Side-chain edits in a minibinder designed against Avd

A helical tryptophan, with methionine and isoleucine side chains nearby, marked the binding site on Avd, a protein of bacterial diversity-generating retroelements. The structures and binding effects described here, however plausible, were computed and not measured.

Target sequence: MQQFDIPIIHKTYEFYRALHDLQKVIPKMERFTLWQNCENTALQTLAGLLRVGYAPPEKRLEQLASVGINIDMLRVFLRLAVDIKALTPKKCLPLQEKLDEIGRMLGGWIKSLKQK

Starting binder, 71 residues: PIKLSIDEQVGLLEGEFPGLSDGLSKKKKRKVAKKFYKKYNKVIRDDVKFRRNQKKLKKYGIKLYKKAKKQ

Structure prediction before any mutation:
Amino acid sequence: MQQFDIPIIHKTYEFYRALHDLQKVIPKMERFTLWQNCENTALQTLAGLLRVGYAPPEKRLEQLASVGINIDMLRVFLRLAVDIKALTPKKCLPLQEKLDEIGRMLGGWIKSLKQK
Amino acid sequence: PIKLSIDEQVGLLEGEFPGLSDGLSKKKKRKVAKKFYKKYNKVIRDDVKFRRNQKKLKKYGIKLYKKAKKQ
């Protein structure tokens, strides 16, 4: 069982679990294409956040910007999943809410580093 | 363990609780962040109660910001 040092990492871990739990409701055509990319991008987001802690503070802004790009990609992928009817809007909403919260926390973190 | 500066902790916390730090001094924001993460670290070590304590952590964060505004 992994311990999480800060809440944004835990929330990103739970976002991935939510994506993975929905895998079986995704149609086969999209499961190994669009949805696999959603899961992989979420894992890359989590990995990026974990790596930031090992970077010196002056290098963190660049790494967090890369995490931000992954979050923006996930917003687009979730919209696309709804648009092509791979996922219902009702099931997508909790994922979008989790992602928005993670994005706000990342934004606050990035802002804190620009003051230096 | 991830080593964050106090101001990084403040920034993350402000994203978690949007709007609640408005009007607080930098000193008060840092005090809230120190108290919140001290509690968070205790809760995260108790895996059995972690999910049940997530709502309590959210309420505690709100309480800390409200207390800081009264000082």

In the starting model, that tryptophan, target W109, touched binder L4, E8 and L12. The binder's first helix also reached target R60, K11 and M105, while its second and third helices lay against target I6, P7 and H10. Each variant was made from the working design, the best so far, and compared with it.

The first variant combined Y40F and Q54N. Binder Y40, in the second helix, rested on target I6 and P7, and Q54, in the fourth, grazed target H10. The pair was predicted to be strongly unfavorable for binding. No reliable pose emerged, so there were no new contacts to read. Losing the tyrosine hydroxyl or shortening the glutamine could have been responsible, and neither edit was kept.

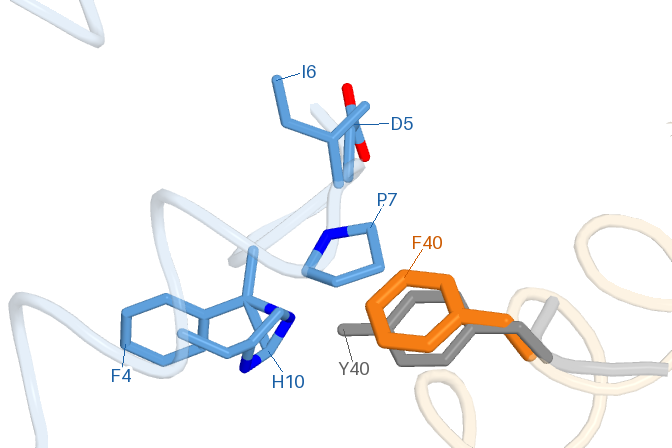
Y40F beside target F4, D5, I6, P7 and H10, with the old side chain gray, the new one orange and target residues blue. Each close-up shows one of several predicted models, with close polar atoms joined by dashes; the discussion ignores those that don't recur across predictions.

Next came I44L in the second helix and R52Y in the third, where neither original residue made steady contact with the target. The bottom line was improved predicted binding. L44 now packed against target F4 and binder G15 gained a backbone hydrogen bond to target R104, while Y52 stayed off the interface. Leucine branches farther from the backbone than isoleucine and suits helices well, which may have helped it reach the aromatic ring. The credit could not be divided, and both edits entered the working design.

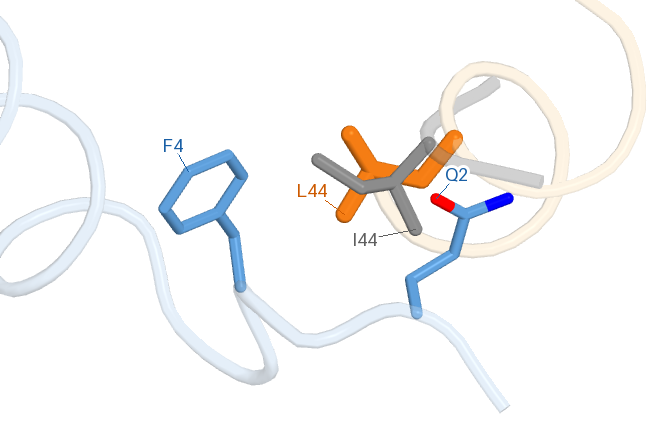
I44L with target Q2 and F4.

E16K reversed a charge in the first helix. The glutamate had touched target M105 and formed a salt bridge with target K11, although it also lay near the like-charged target E101. All told, the variant was predicted to bind more weakly and was set aside. The lysine paired with E101 and touched target P7 and M105, but the K11 bridge was gone. Elsewhere, binder L44 met target D5, and binder I2 lost a backbone hydrogen bond to D5. Between these opposite target charges, K11 appeared to be the more valuable partner.

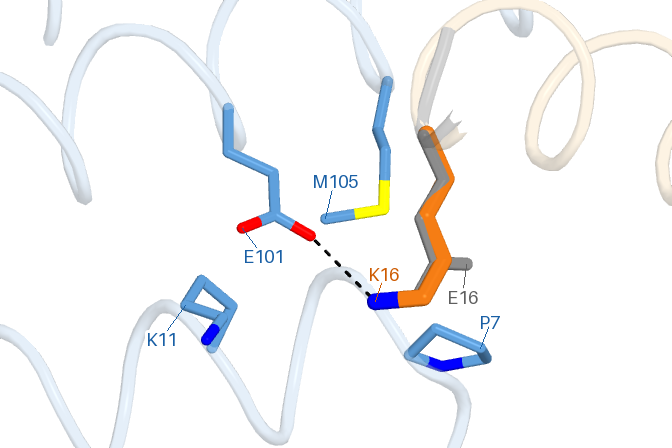
E16K among target P7, K11, E101 and M105.

L12V was then paired with F50I. Binder L12, in the first helix, sat against target I8, M105 and W109, and F50, in the third, against target F4 and H10. Relative to the working design, the pair greatly weakened the predicted association. V12 no longer reached I8, and I50 no longer reached F4. The bonds from binder E16 to target K11 and binder G15 to target R104 also disappeared, despite added packing by binder Y37 and Y40. Both smaller side chains probably left hydrophobic surface uncovered, and neither was retained.

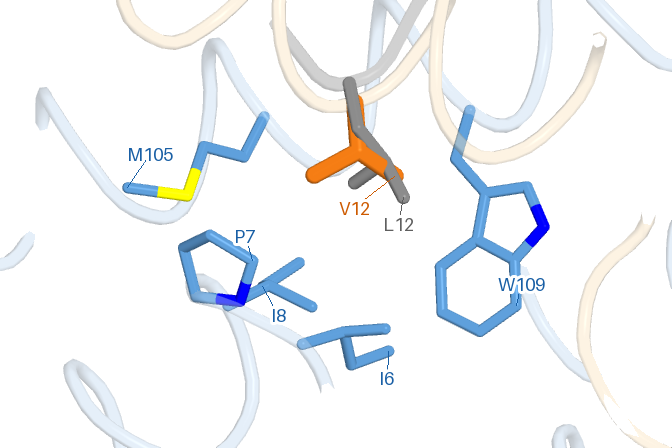
L12V with target I6, P7, I8, M105 and W109.

Another variant carried L12A and L44I, replacing the leucine on target I8, M105 and W109 and the leucine on target F4. For binding to Avd, the computed effect was highly unfavorable. A12 only brushed target M105, G108 and W109, while I44 touched target H10 in place of F4. A methyl group presumably could not fill the space that L12 had occupied, although the reversal at position 44 may have contributed. Both leucines stayed.

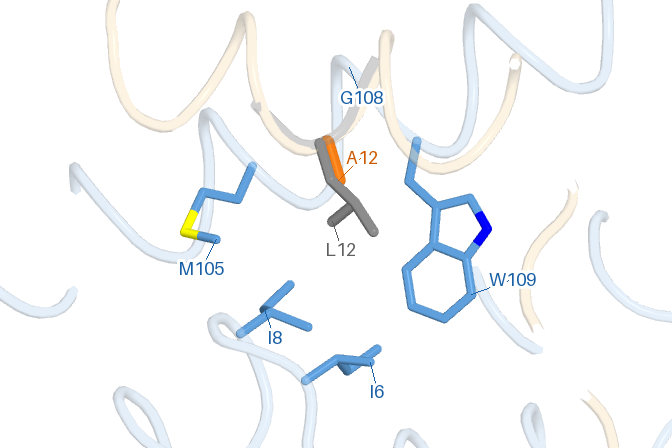
L12A facing target I6, I8, M105, G108 and W109.

V48P and Q54S followed. Binder V48, in the third helix, had no steady target contact, and Q54 lay against target H10. On balance, predicted binding improved, and both edits were carried forward. P48 remained off the interface, S54 barely reached target K11, and binder G15 lost its hydrogen bond to target R104, so the contacts did not explain the gain. Proline restricts the backbone and can suit the start of a helix, making an effect on the binder's own shape possible.

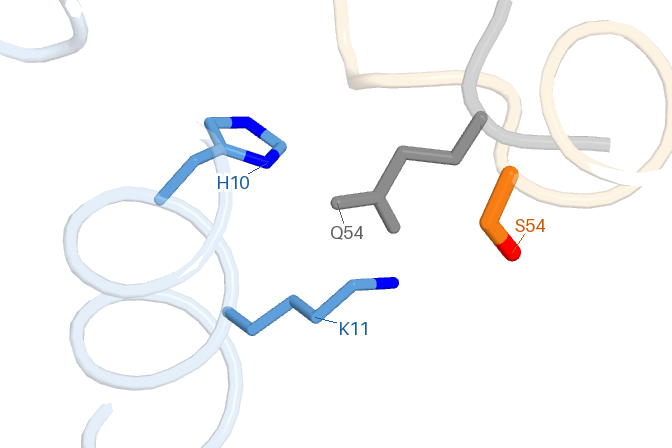
Q54S near target H10 and K11.

L12Y alone put an aromatic ring in place of the leucine that contacted target I8, M105 and W109. Overall, this variant was expected to bind far more weakly, and it was dropped. It gave no dependable model of the complex. Tyrosine is larger and more rigid than leucine and ends in a polar hydroxyl, so it probably fitted poorly into this hydrophobic recess.

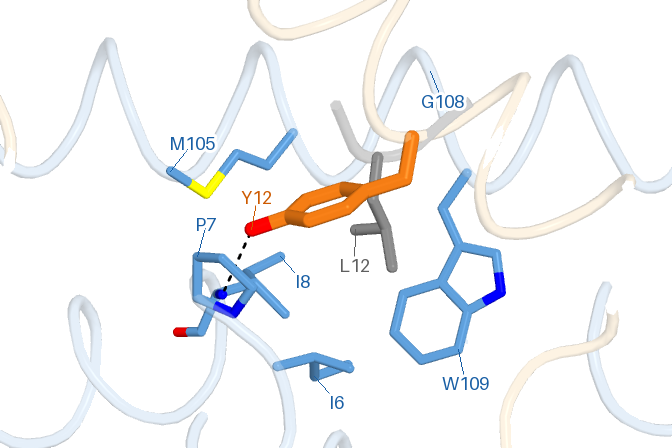
L12Y among target I6, P7, I8, M105, G108 and W109.

G15Y added a side chain one helical turn along, where the binder's glycine lightly touched target R104 and M105. Compared with the working design, it sharply weakened the modelled association, and the binder could not be placed with confidence. Glycine likely allowed the first helix to lie close to the target, leaving no room for a ring. G15 was retained.

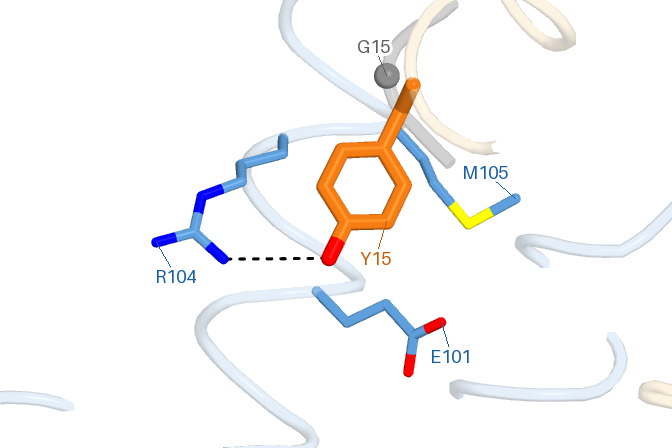
G15Y beside target E101, R104 and M105.

E8F was tested together with Y40H. Binder E8, in the first helix, packed against target R60, W109 and L113, forming a salt bridge with R60 and a hydrogen bond with W109. Y40 lay on target I6 and P7 and by now also hydrogen-bonded to the backbone of target F4. The predicted effect was very unfavorable, with no trustworthy pose, and the pair was discarded. Phenylalanine can make neither of the glutamate's polar interactions, and histidine is shorter and more polar than tyrosine. Either change could have undermined the interface.

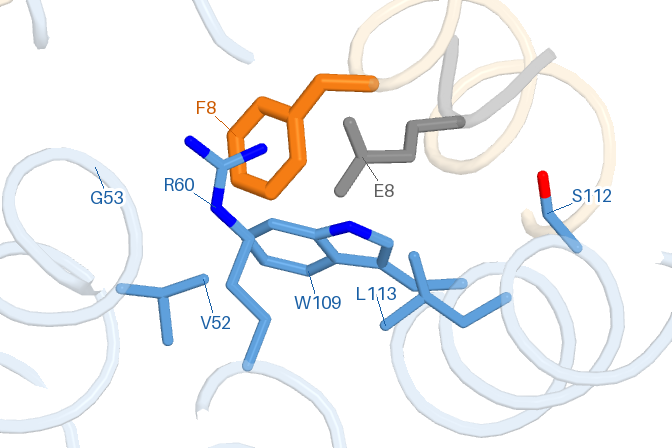
E8F with target V52, G53, R60, W109, S112 and L113.

L12I and Y40V placed branching next to the backbone at two positions. Binder L12 had contacted target I8, M105 and W109, and Y40 target F4, I6 and P7. The net result was poorer predicted binding, and neither edit was adopted. I12 kept the leucine's partners, whereas V40 merely grazed target D5. Binder N41 and L44 picked up contacts with target D5 and H10, but binder E16 lost its bridge to target K11. The missing tyrosine ring was a plausible cause, although isoleucine's different shape could also have displaced the first helix.

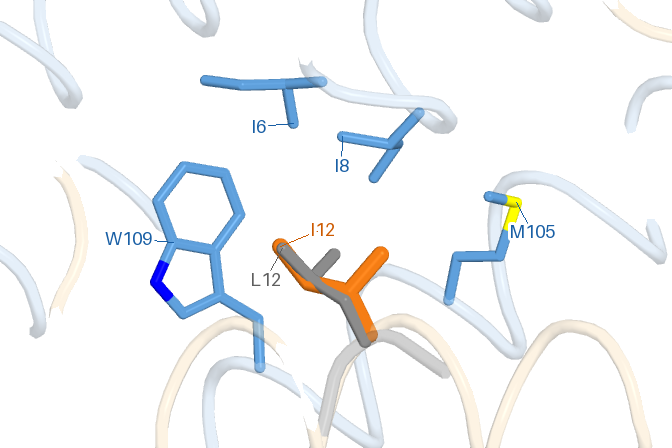
L12I against target I6, I8, M105 and W109.

L12Y was next combined with E16Y, replacing both the leucine on target I8, M105 and W109 and the glutamate bridged to target K11. Taken together, the edits were predicted to make binding much weaker. No credible pose was obtained, and the working design stood. Because L12Y had done the same alone, the variant revealed little about tyrosine at position 16, except that it offered no rescue.

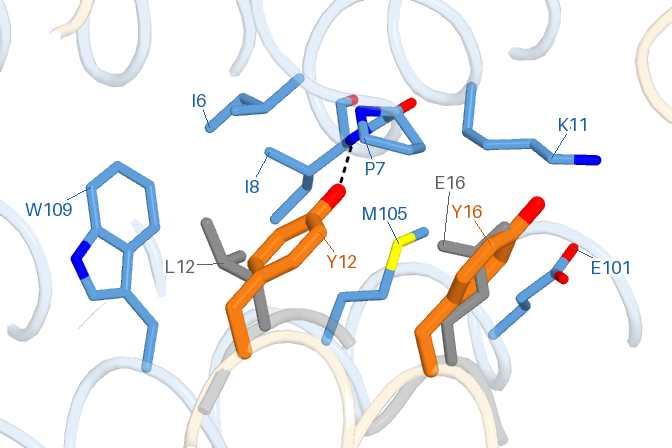
L12Y and E16Y with target I6, P7, I8, K11, E101, M105 and W109.

The next edits were K3H and K58R. Binder K3, in the opening loop, made a backbone hydrogen bond to target R60, and K58, in the fourth helix, skimmed target E101. Against the working design, the predicted association was essentially unaltered, and the edits were not taken up. H3 kept the hydrogen bond and R58 the glancing contact, though binder I2 lost its bond to target D5. This tolerance made sense, since a backbone bond needs no particular side chain and arginine preserves lysine's charge.

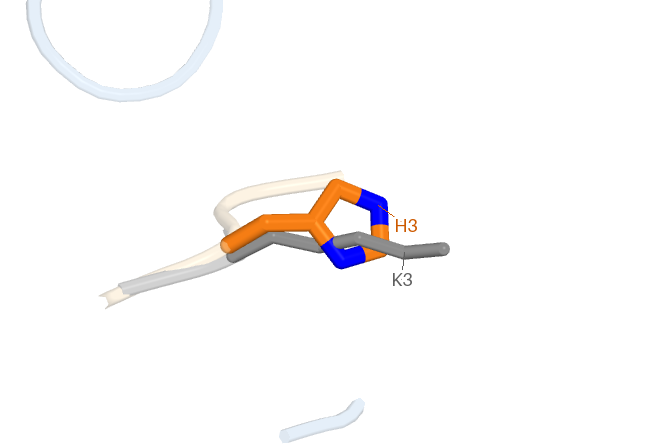
K3H, with no target residue close enough to be drawn.

A68L enlarged a fourth-helix residue that had no steady contact with the target. Its computed effect on binding was favorable, and it joined the working design. L68 made no steady contact either, but the pose shifted. Binder L44 now packed on target H10, and binder R51 formed a backbone hydrogen bond to H10. Binder Y40 lost its hydrogen bond to target F4 and its contact with target I6, and binder I2 no longer bonded to target D5. The leucine may have acted indirectly, by changing how the binder's helices packed together.

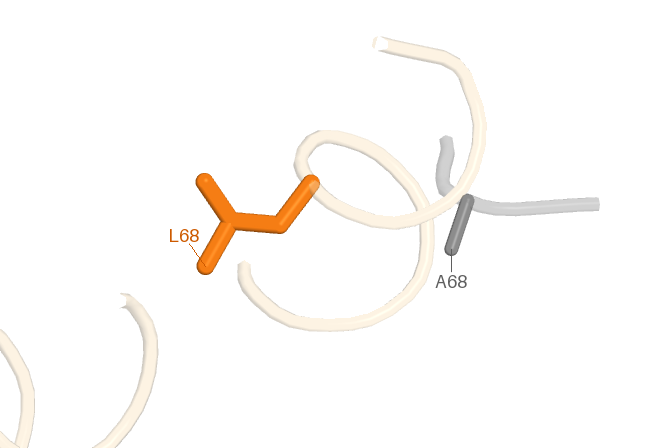
A68L, with the old binder laid onto the new pose and no target residue near enough to be drawn.

G11L was paired with R51K. Binder G11, in the first helix, lay in light contact with target M105, G108, W109 and S112, and R51, in the third, had the backbone bond to target H10. In sum, the variant was predicted to bind far more weakly. It yielded no reliable pose and was not kept. Lysine conserved the charge at position 51, so crowding by leucine against the target helix seemed the likelier cause, though it was not tested alone.

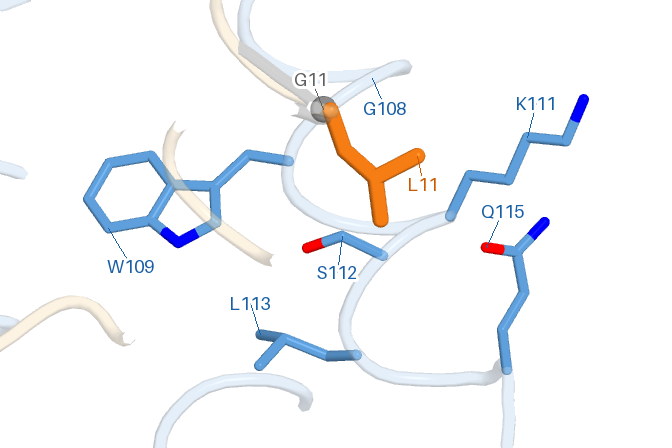
G11L, laid onto the earlier design's pose, beside target G108, W109, K111, S112, L113 and Q115.

I2F and N41A altered the opening loop and the second helix. Binder I2 rested on target I6 and G53, and N41 brushed target D5 and P7. Relative to the working design, the pair weakened the predicted association and was set aside. Yet F2 spread across target Q3, I6, I9, L50, G53 and Y54, binder K3 gained a backbone hydrogen bond with G53, and binder Y40 met D5. A41 still grazed D5. The contacts did not account for the decline, but showed that a broader footprint need not score as a better one.

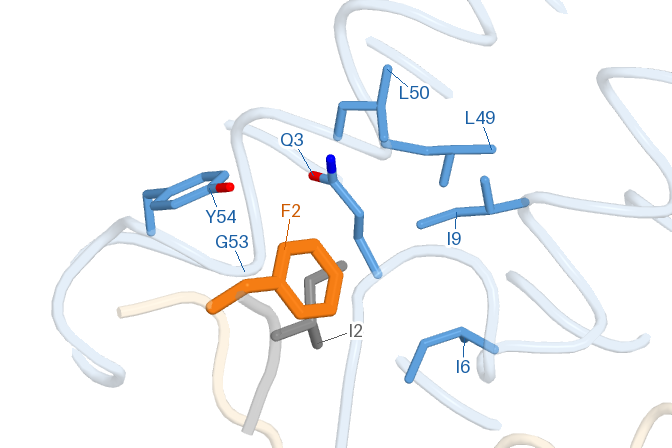
I2F among target Q3, I6, I9, L49, L50, G53 and Y54.

L12Y was also tried in the working design that now included A68L, where binder L12 still packed on target I8, M105 and W109. Its predicted effect was again strongly unfavorable, with no dependable pose, and leucine was retained. The shifted binding position had apparently made no more room for tyrosine.

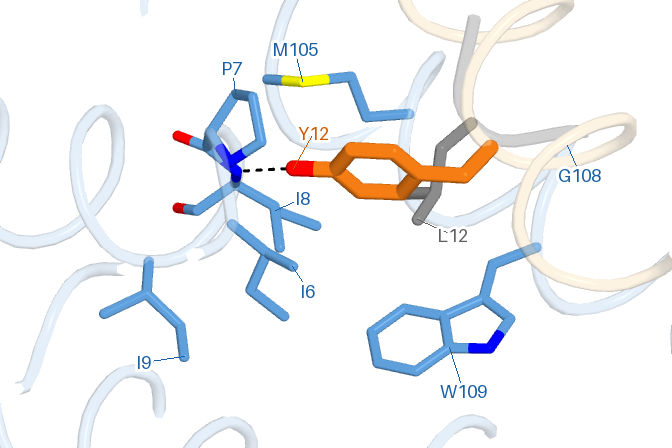
L12Y with target I6, P7, I8, I9, M105, G108 and W109.

The best design overall was therefore the one carrying I44L, V48P, R52Y, Q54S and A68L. It was predicted to bind far better than the starting design, with a confidently modelled interface.

Final sequence: PIKLSIDEQVGLLEGEFPGLSDGLSKKKKRKVAKKFYKKYNKVLRDDPKFRYNSKKLKKYGIKLYKKLKKQ

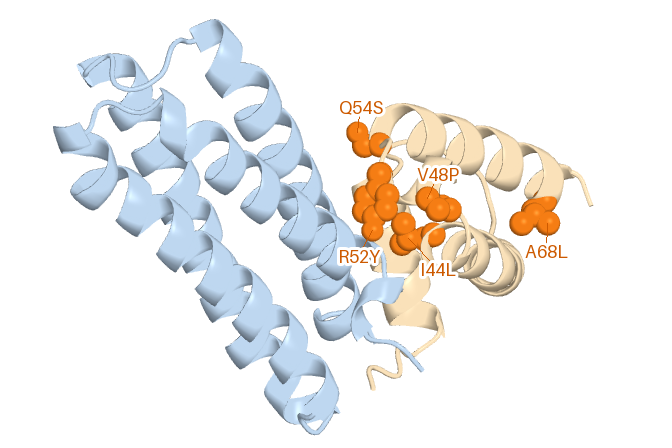
The whole final complex, with the target pale blue, the binder pale orange and side chains that differ from the start shown as orange spheres.

The predictions favored a binder whose first helix fitted closely against target M105 and W109. That meant leucine at position 12, reaching target I8 as well, and glutamates at positions 8 and 16, paired with target R60 and K11. Glycine was preferred at position 15 and probably at 11. Around this core, binder I2 and L4 covered target I6, the backbone of K3 bonded to target R60, and Y37, Y40 and L44 covered target P7, with L44 and R51 also engaging target H10. Support for the particular side chains at positions 2, 8, 11, 40 and 44 came only from paired edits.

The changes most clearly disfavored in the models were tyrosine at position 12 or 15 and lysine at 16. Variants that shrank or reshaped L12, or replaced Y40, also fared worse, always alongside another edit. The predicted gains came from leaving the first helix intact and editing residues at the edge of the interface or away from it.